Engineer: The target is the phage major capsid protein from Candidatus Accumulibacter, possibly just one domain of it: MSKHLCELQARKTTLVKEARSLTDPAASKKRDLTDEEVSAFDALRTRIDASSVAIGREAALIADENR

The starting antibody Fv, numbered sequentially along each chain, is: VH: EVKLEESGAELVRPGASVTLSCAASGYTFTDYSIHWVKQPPVGGLEWIGTLNTGDGDTAYNQNFKGRATLTADKSSSTAYMELRSLTSEDSAVYYCTRGPRGGGRILSLSSLDYWGQGTSVTVSS VL: DIQMTQSPSSLSASLGGKVTITCQSSQDVGKMVGWYQHKPGKGPRLLIHYASKLGPDIPSRFSGSGSGRDYSFSISNLEPEDTATYYCLQLLLEQATFGAGTKLELK

The two are predicted to dock like this:
Amino acid sequence: MSKHLCELQARKTTLVKEARSLTDPAASKKRDLTDEEVSAFDALRTRIDASSVAIGREAALIADENR
Amino acid sequence: EVKLEESGAELVRPGASVTLSCAASGYTFTDYSIHWVKQPPVGGLEWIGTLNTGDGDTAYNQNFKGRATLTADKSSSTAYMELRSLTSEDSAVYYCTRGPRGGGRILSLSSLDYWGQGTSVTVSS
Amino acid sequence: DIQMTQSPSSLSASLGGKVTITCQSSQDVGKMVGWYQHKPGKGPRLLIHYASKLGPDIPSRFSGSGSGRDYSFSISNLEPEDTATYYCLQLLLEQATFGAGTKLELK
């Protein structure tokens, strides 16, 4: 399939892994996230959402090209 | 006392590879990441990549993807950067620096708090 | 893919004075911004992290502020030792971008 689509999906996977690196340790220690951890997570969340939009656009263009 | 001691200056030919080292002491090596930063002779600092010393996970600046490899030896608390296919544009001072890990007890998630003294790399024919 | 636009590129100031340097990010970086001092022949030095918090053993004449995409850094009561290049850095775990730097010269 598209090399560009694969690259976009890999970038999203990396961002999700980074978000997990903040939340999993806090959950393991049964503590709340710090203010800085919340800020980092919210910034990652925004980037993950943007990557999902970009993936959707690329997939739609590929579908159009295959008509 | 936290210290990052970098290896000595390198003179290399174009097309060759170099491996730089960064020996850490004074803290628990696996609690922090190690980042690498380039200082070219002209221009500003450029981030190269990061290594999670606990699990070996890495991330790279796109400008160095495929040419840089970050590794570490936990037993010696030493991080390494291999830089391959060198050109004259790679002539620079290279710093290692200590950065955050998620979920750790650290000063800040936004800080590179201790820096090595830098390793000069000169690429000439 | 985050850009950090730092200004000015250079400035000159008097001893005892105050200067302010700014950085604008291409996206909201959630205060994940630090400020660094770099002198020739030495490794960079952390001054400010999380937009406004002083690094360890950093005098309070250094300060930072900002949120979202707009960040500033100030030095008051300028001393001769403050002659250096200053950088902003956005750092979010495995993603980092330096500003282009600001050369500060004292008269």
């Amino acid at each position: 399939m598209s090399k560009h689509l694969c690259e976009l999906q890999a970038r999203k996977t990396t961002l999700v892994k980074e978000a997990r690196s903040l939340t999993d340790p806090a959950a393991s220690k049964k503590r709340d996230l710090t203010d800085e951890e919340v800020s980092a997570f919210d910034a990652l969340r925004t980037r993950i959402d943007a990557s999902s939009v970009a993936i959707g656009r690329e997939a739609a263009l590929i579908a159009d090209e295959n008509r | 006392e936290v210290k990052l001691e970098e290896s000595g200056a390198e003179l290399v030919r174009p097309g060759a590879s170099v491996t730089l080292s960064c020996a850490a002491s004074g803290y628990t090596f696996t609690d922090y990441s190690i980042h690498w930063v380039k200082q070219p002779p002209v221009g500003g600092l450029e981030w190269i990549g990061t290594l999670n010393t606990g699990d070996g996970d890495t991330a790279y600046n796109q400008n160095f993807k495929g040419r840089a490899t970050l590794t570490a030896d936990k037993s010696s608390s030493t991080a390494y950067m291999e830089l391959r296919s060198l050109t004259s544009e790679d002539s620079a001072v290279y710093y290692c620096t200590r950065g955050p890990r998620g979920g750790g007890r650290i000063l800040s998630l936004s800080s590179l708090d201790y820096w090595g003294q830098g390793t000069s790399v000169t690429v000439s024919s | 893919d985050i850009q950090m636009t730092q200004s000015p590129s250079s400035l000159s100031a008097s001893l005892g004075g105050k200067v302010t340097i700014t950085c604008q990010s291409s996206q909201d970086v959630g205060k994940m911004v630090g400020w660094y001092q770099h002198k020739p022949g030495k490794g960079p030095r952390l001054l400010i992290h999380y937009a406004s918090k002083l690094g360890p053993d950093i005098p309070s004449r250094f300060s930072g502020s900002g949120s979202g995409r707009d960040y500033s850094f100030s030095i008051s009561n300028l001393e001769p030792e403050d002659t250096a290049t200053y950088y902003c850095l956005q750092l979010l775990l495995e993603q980092a971008t330096f500003g282009a730097g600001t050369k500060l010269e004292l008269k």

Analyst: Every structure and binding effect here is a computational estimate, and none has been measured.

Engineer: How would you tag VH p.Leu109Gln: better, worse or tie?

Analyst: Worse, by prediction. In CDR-H3, Leu109 packs against target Glu36 and Glu37, and its backbone hydrogen-bonds to Glu36. The glutamine mutant has no reliable placement, which suggests that leucine's nonpolar packing matters.

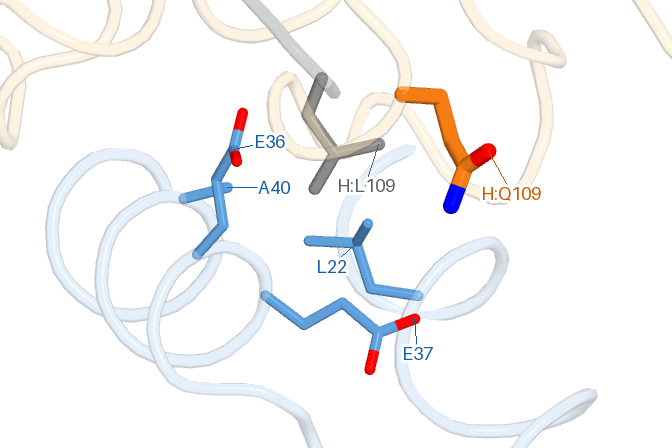
VH p.Leu109Gln, overlaid on the earlier pose by target Leu22, Glu36, Glu37 and Ala40, with the old side chain gray, the new one orange and the target blue. Here and below, any dashes link polar atoms that lie close in one sampled model; the text follows the consensus of the predictions, so the two can differ.

Engineer: Is VL p.Tyr50Pro worse at binding than the current lead?

Analyst: Yes, it is predicted to be worse. Tyr50 in CDR-L2 lies against target Glu36 and Ser39 and hydrogen-bonds to Ser39. With proline, the docking becomes uncertain, perhaps because the aromatic surface is gone or the backbone is constrained.

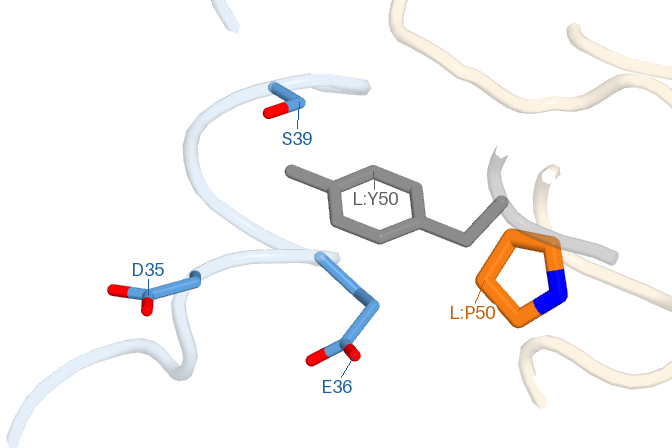
VL p.Tyr50Pro with target Asp35, Glu36 and Ser39.

Engineer: What does VH p.Gly102Ala do to binding strength?

Analyst: Predicted strength is about the same. This CDR-H3 glycine grazes target Ser21, Leu22 and Pro25. Alanine packs against Ser21, but VL Leu92 loses contact with target Ala43, possibly an even trade.

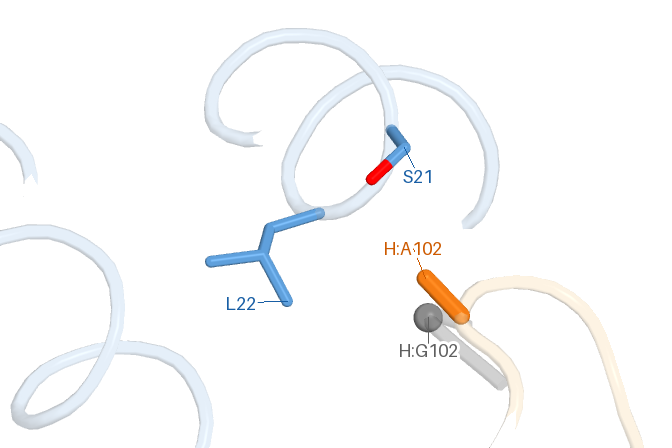
VH p.Gly102Ala with target Ser21 and Leu22.

Engineer: What's the verdict on VH p.Gly103Asn/VL p.Tyr50Phe?

Analyst: Indifferent, with no real change expected. Gly103 only brushes the target, and asparagine finds no lasting contact. Phe50 keeps the packing on target Glu36 and Ser39 without the hydrogen bond, so the ring seems to matter more than the hydroxyl. VL Leu92 again leaves target Ala43.

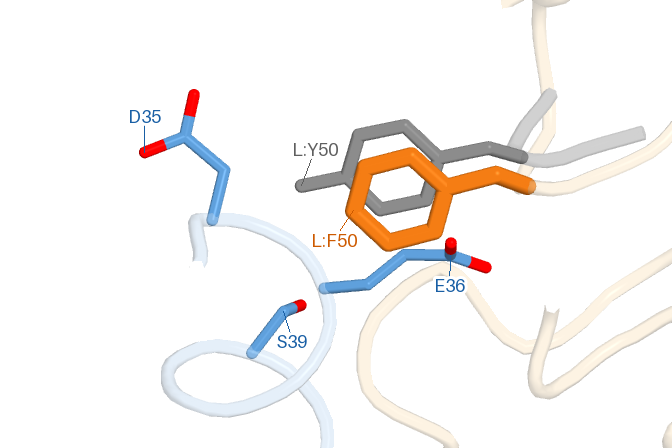
VL p.Tyr50Phe with target Asp35, Glu36 and Ser39.

Engineer: True or false: VH p.Asn52Asp boosts affinity.

Analyst: False; predicted affinity stays level. Neither residue at this CDR-H2 position engages the target consistently, so the new charge apparently has no partner.

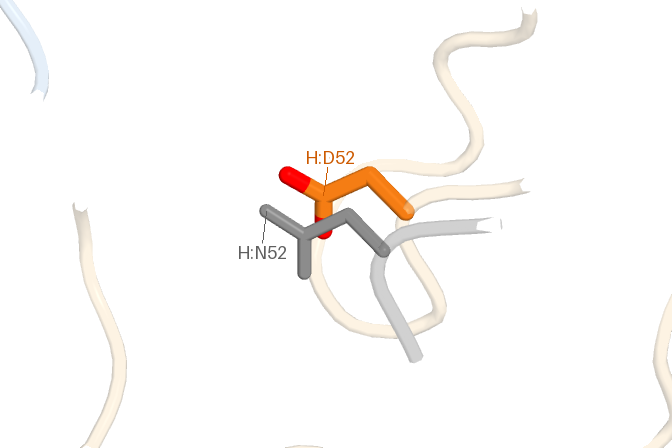
VH p.Asn52Asp, with no target residue near enough to draw.

Engineer: Does VH p.Leu107Ile/VL p.Leu93Met improve complementarity?

Analyst: No, modelled binding is essentially unchanged. Ile107 skims target Glu36 as leucine does, and Met93 in CDR-L3 preserves the packing on target Glu18 and Leu22. Both mutations keep a similar hydrophobic bulk.

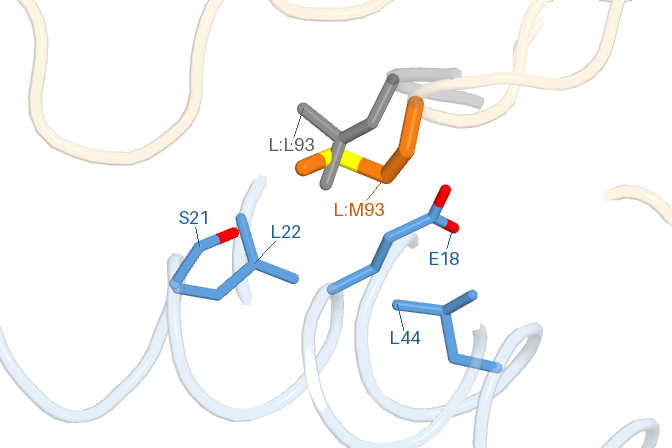
VL p.Leu93Met with target Glu18, Ser21, Leu22 and Leu44.

Engineer: Better, worse or tie for VH p.Asp57Pro?

Analyst: A predicted tie. CDR-H2 exchanges a salt bridge to target Lys17 for packing on Thr14, and VL Gln95 loses its hydrogen bond to target Arg47. That salt bridge looks replaceable here. The starting design remains the current lead.

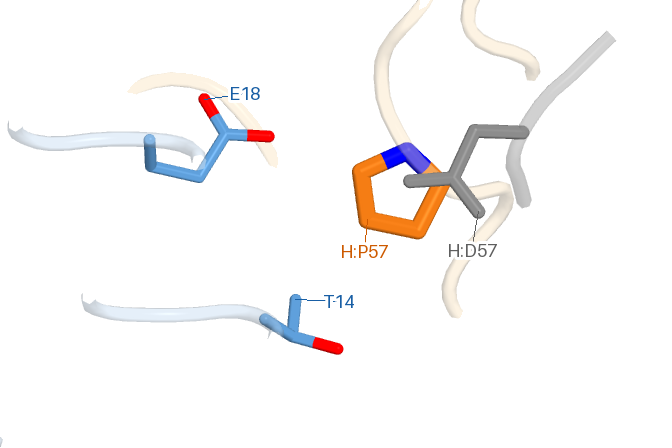
VH p.Asp57Pro with target Thr14 and Glu18, the old binder overlaid on the new pose.

Engineer: Is VL p.Glu94Ser worse than the current lead?

Analyst: No, it is predicted to be far better. Glu94 in CDR-L3 presses against target Glu18, putting two negative charges together. Serine hydrogen-bonds to Glu18 through both backbone and side chain. Turning repulsion into attraction probably outweighs VL Met32 losing its packing on target Glu36. This mutant becomes the current lead.

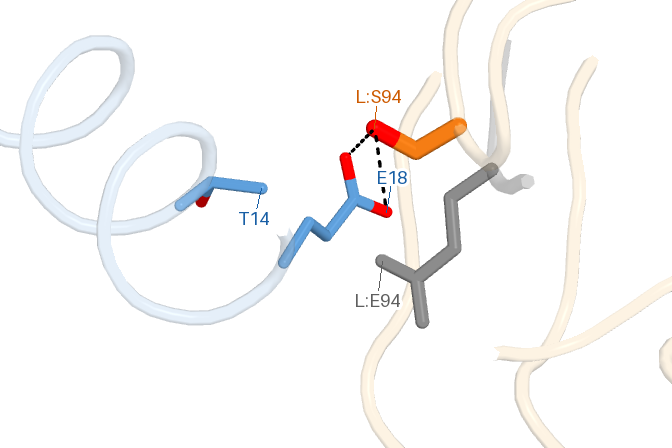
VL p.Glu94Ser with target Thr14 and Glu18.

Engineer: What is the impact of VL p.Gln95Glu?

Analyst: Computed binding strength increases. In the current lead, Gln95 makes only glancing contact with target Arg47. Glutamate, similar in size but negative, forms salt bridges with both Arg11 and Arg47. Neighboring CDR-L3 positions thus appear to face opposite charges. The mutation is carried forward.

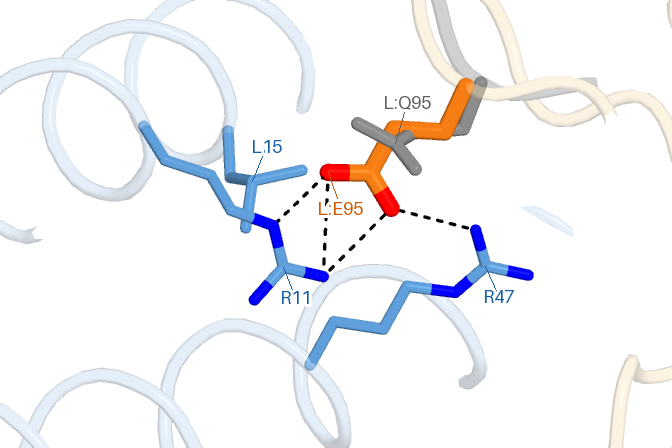
VL p.Gln95Glu with target Arg11, Leu15 and Arg47.

Engineer: And the verdict on VL p.Lys53Tyr?

Analyst: Unfavorable, with much weaker binding predicted. Lys53 in CDR-L2 forms a salt bridge with target Glu36. Tyrosine cannot supply that charge, which may be why the mutant has no dependable pose.

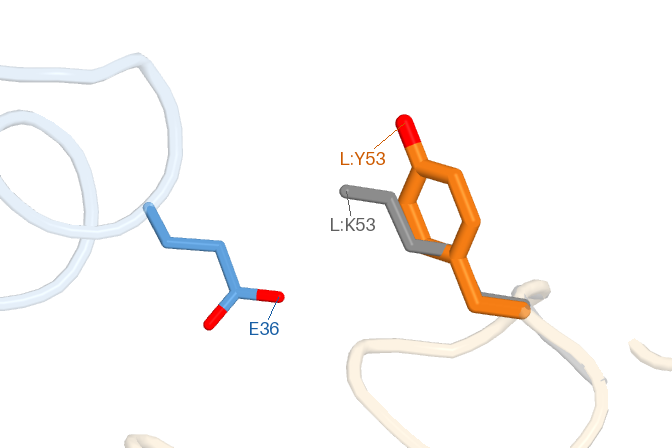
VL p.Lys53Tyr, overlaid on the earlier pose by target Glu36.

Engineer: True or false: VH p.Leu109Lys raises affinity.

Analyst: False; expected affinity drops sharply. Leu109 now packs on target Leu22 as well as Glu36 and Glu37, and lysine leaves the binding mode unresolved. Despite the nearby acids, the site seems to need nonpolar contact with Leu22 and the glutamates' carbon chains.

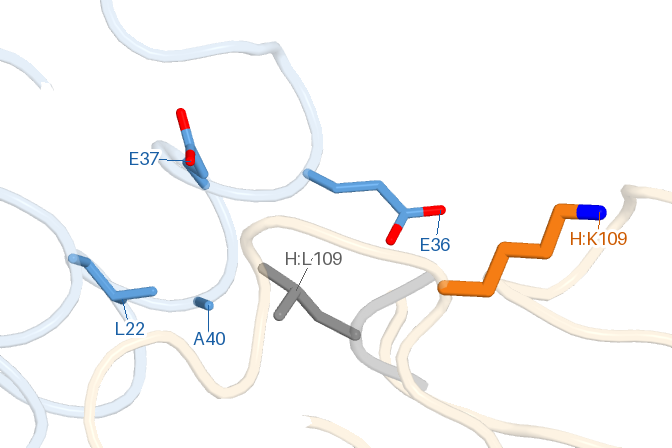
VH p.Leu109Lys, overlaid on the earlier pose by target Leu22, Glu36, Glu37 and Ala40.

Engineer: Does VH p.Ser33Phe/p.Leu107Ile make a better fit?

Analyst: Yes, predicted binding improves. Neither original residue has a stable contact, while Phe33 in CDR-H1 just reaches target Glu18 and Ile107 just reaches Glu36. Elsewhere, VH Asp57 gains a hydrogen bond to target Thr14, and the backbones of VH Arg101 and Gly104 gain bonds to target Ser21 and Glu37, respectively. The benefit may come from better-seated loops, though neither mutation can be credited alone. Both join the current lead.

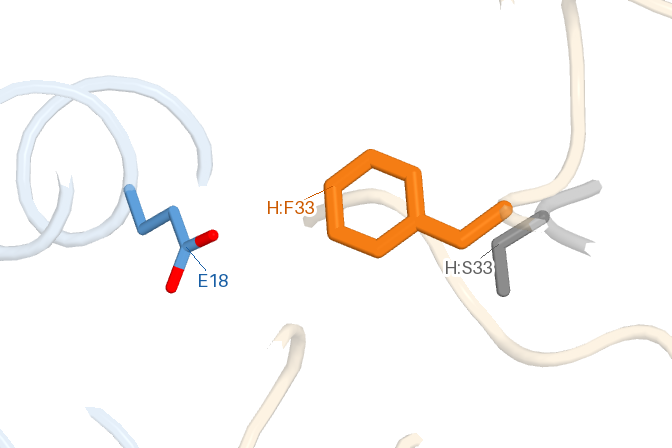
VH p.Ser33Phe with target Glu18.

Engineer: Which tag fits VL p.Glu95Val: better, worse or tie?

Analyst: Worse, as modelled. The salt bridges to target Arg11 and Arg47 give way to a faint touch on Arg47. Like the glutamine comparison, this points to negative charge as the useful feature.

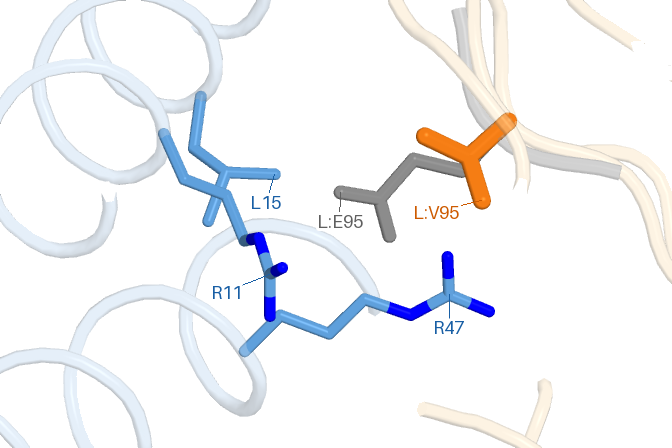
VL p.Glu95Val with target Arg11, Leu15 and Arg47.

Engineer: Does VL p.Gly30His bind worse than the current lead?

Analyst: Yes, far worse in the prediction. Gly30 in CDR-L1 hardly meets target Ser39. Histidine packs on Ser39, Asp42 and Ala43 and adds a backbone hydrogen bond to Ser39, but the pose shifts. Although other contacts form, VH Asp55 and Asp57 lose their salt bridges to target Lys17, and Asp57 its bond to Thr14. The added bulk probably displaces the antibody.

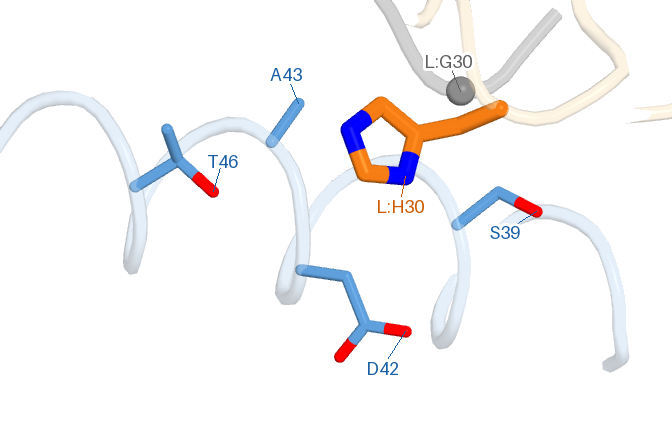
VL p.Gly30His with target Ser39, Asp42, Ala43 and Thr46.

Engineer: How does VL p.Ser94Tyr/p.Glu95Gln affect binding strength?

Analyst: Predicted strength decreases greatly. Tyr94 packs on target Lys17 and Glu18 but lacks serine's hydrogen bonds. Gln95 packs on target Thr14 and Glu18, with a backbone bond to Glu18, but gives up the arginine salt bridges. VH Asp55, Asp57 and Arg101 also lose polar contacts. New contacts apparently fail to compensate, and both mutations may contribute.

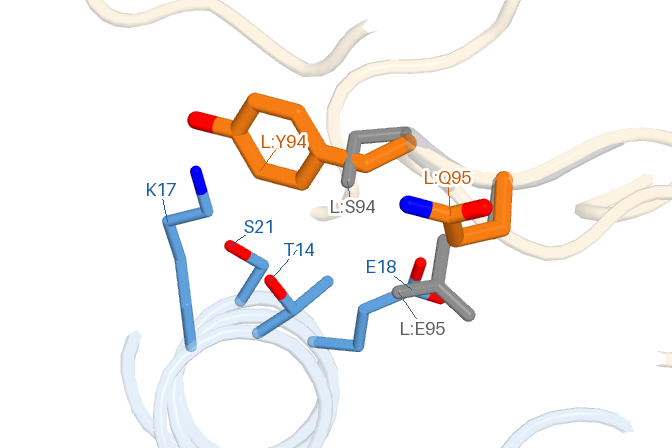
VL p.Ser94Tyr/p.Glu95Gln with target Thr14, Lys17, Glu18 and Ser21, the old binder overlaid on the new pose.

Engineer: What's the verdict on VH p.Leu109Phe/VL p.Tyr50Leu?

Analyst: Unfavorable: binding is expected to be much weaker, and no trustworthy pose emerges. Both original residues pack on target Glu36, and Tyr50 also hydrogen-bonds to Ser39 and the Asp35 backbone. The replacements are hydrophobic, so shape may matter too, but their effects cannot be separated.

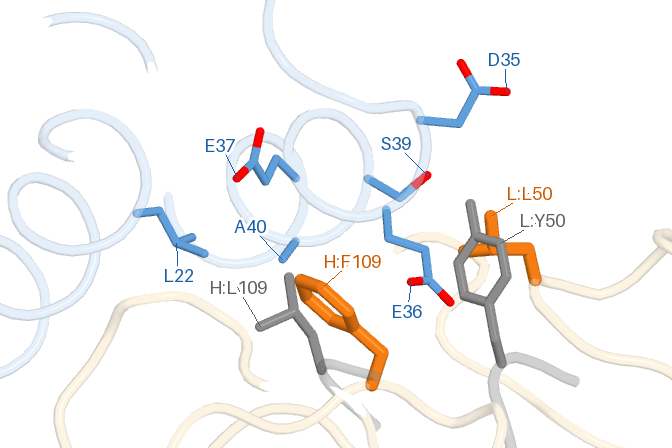
VH p.Leu109Phe/VL p.Tyr50Leu with target Leu22, Asp35, Glu36, Glu37, Ser39 and Ala40.

Engineer: True or false: VH p.Ile107Pro boosts affinity.

Analyst: False; computed affinity holds about steady. Proline gives up only a marginal touch on target Glu36. VH Asp57 gains packing on target Lys17, while VH Arg101 loses its backbone bond to target Ser21. Position 107 looks tolerant, and the current lead stands.

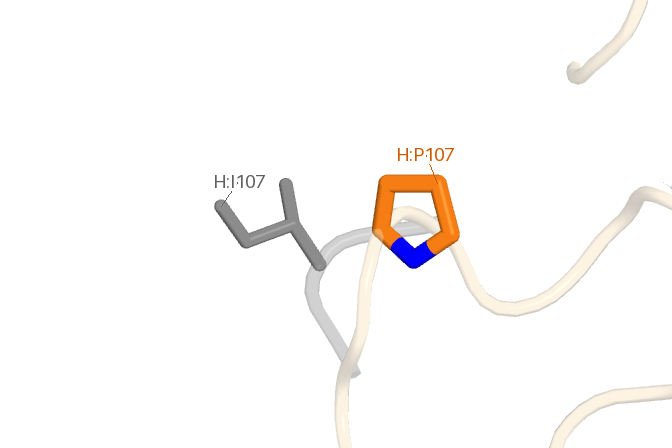
VH p.Ile107Pro, with no target residue near enough to draw.

Engineer: Which design is best overall?

Analyst: The one carrying VH p.Ser33Phe/p.Leu107Ile and VL p.Glu94Ser/p.Gln95Glu. It has a confidently modelled interface and is predicted to bind far better than the start: VH: EVKLEESGAELVRPGASVTLSCAASGYTFTDYFIHWVKQPPVGGLEWIGTLNTGDGDTAYNQNFKGRATLTADKSSSTAYMELRSLTSEDSAVYYCTRGPRGGGRIISLSSLDYWGQGTSVTVSS VL: DIQMTQSPSSLSASLGGKVTITCQSSQDVGKMVGWYQHKPGKGPRLLIHYASKLGPDIPSRFSGSGSGRDYSFSISNLEPEDTATYYCLQLLLSEATFGAGTKLELK

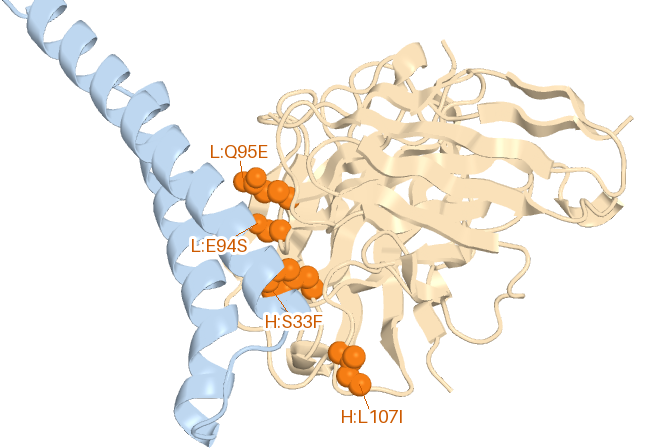
The final complex, target pale blue and binder pale orange, with side chains that differ from the start as orange spheres.

Engineer: What does this target want from a binder?

Analyst: The predictions favor charges matched to its largely helical surface: a small, neutral hydrogen-bond donor at VL 94 for target Glu18, an acid at VL 95 for Arg11 and Arg47, and lysine at VL 53 for Glu36. VH Asp55 and Asp57 pair with target Lys17, though Asp57 appears replaceable.

For packing, they favor leucine at VH 109 against target Leu22, Glu36 and Glu37, an aromatic ring at VL 50 against Glu36 and Ser39, and leucine or methionine at VL 93 against Glu18 and Leu22. VL Leu92 covers target Ala40, Ala43, Leu44 and Arg47, and the VH 33/107 pair may help seat the loops.

They disfavor an acid at VL 94, losing the charge at VL 53 or 95, polar side chains at VH 109, proline at VL 50, and bulk at VL 30, where new contacts come at the cost of the established pose.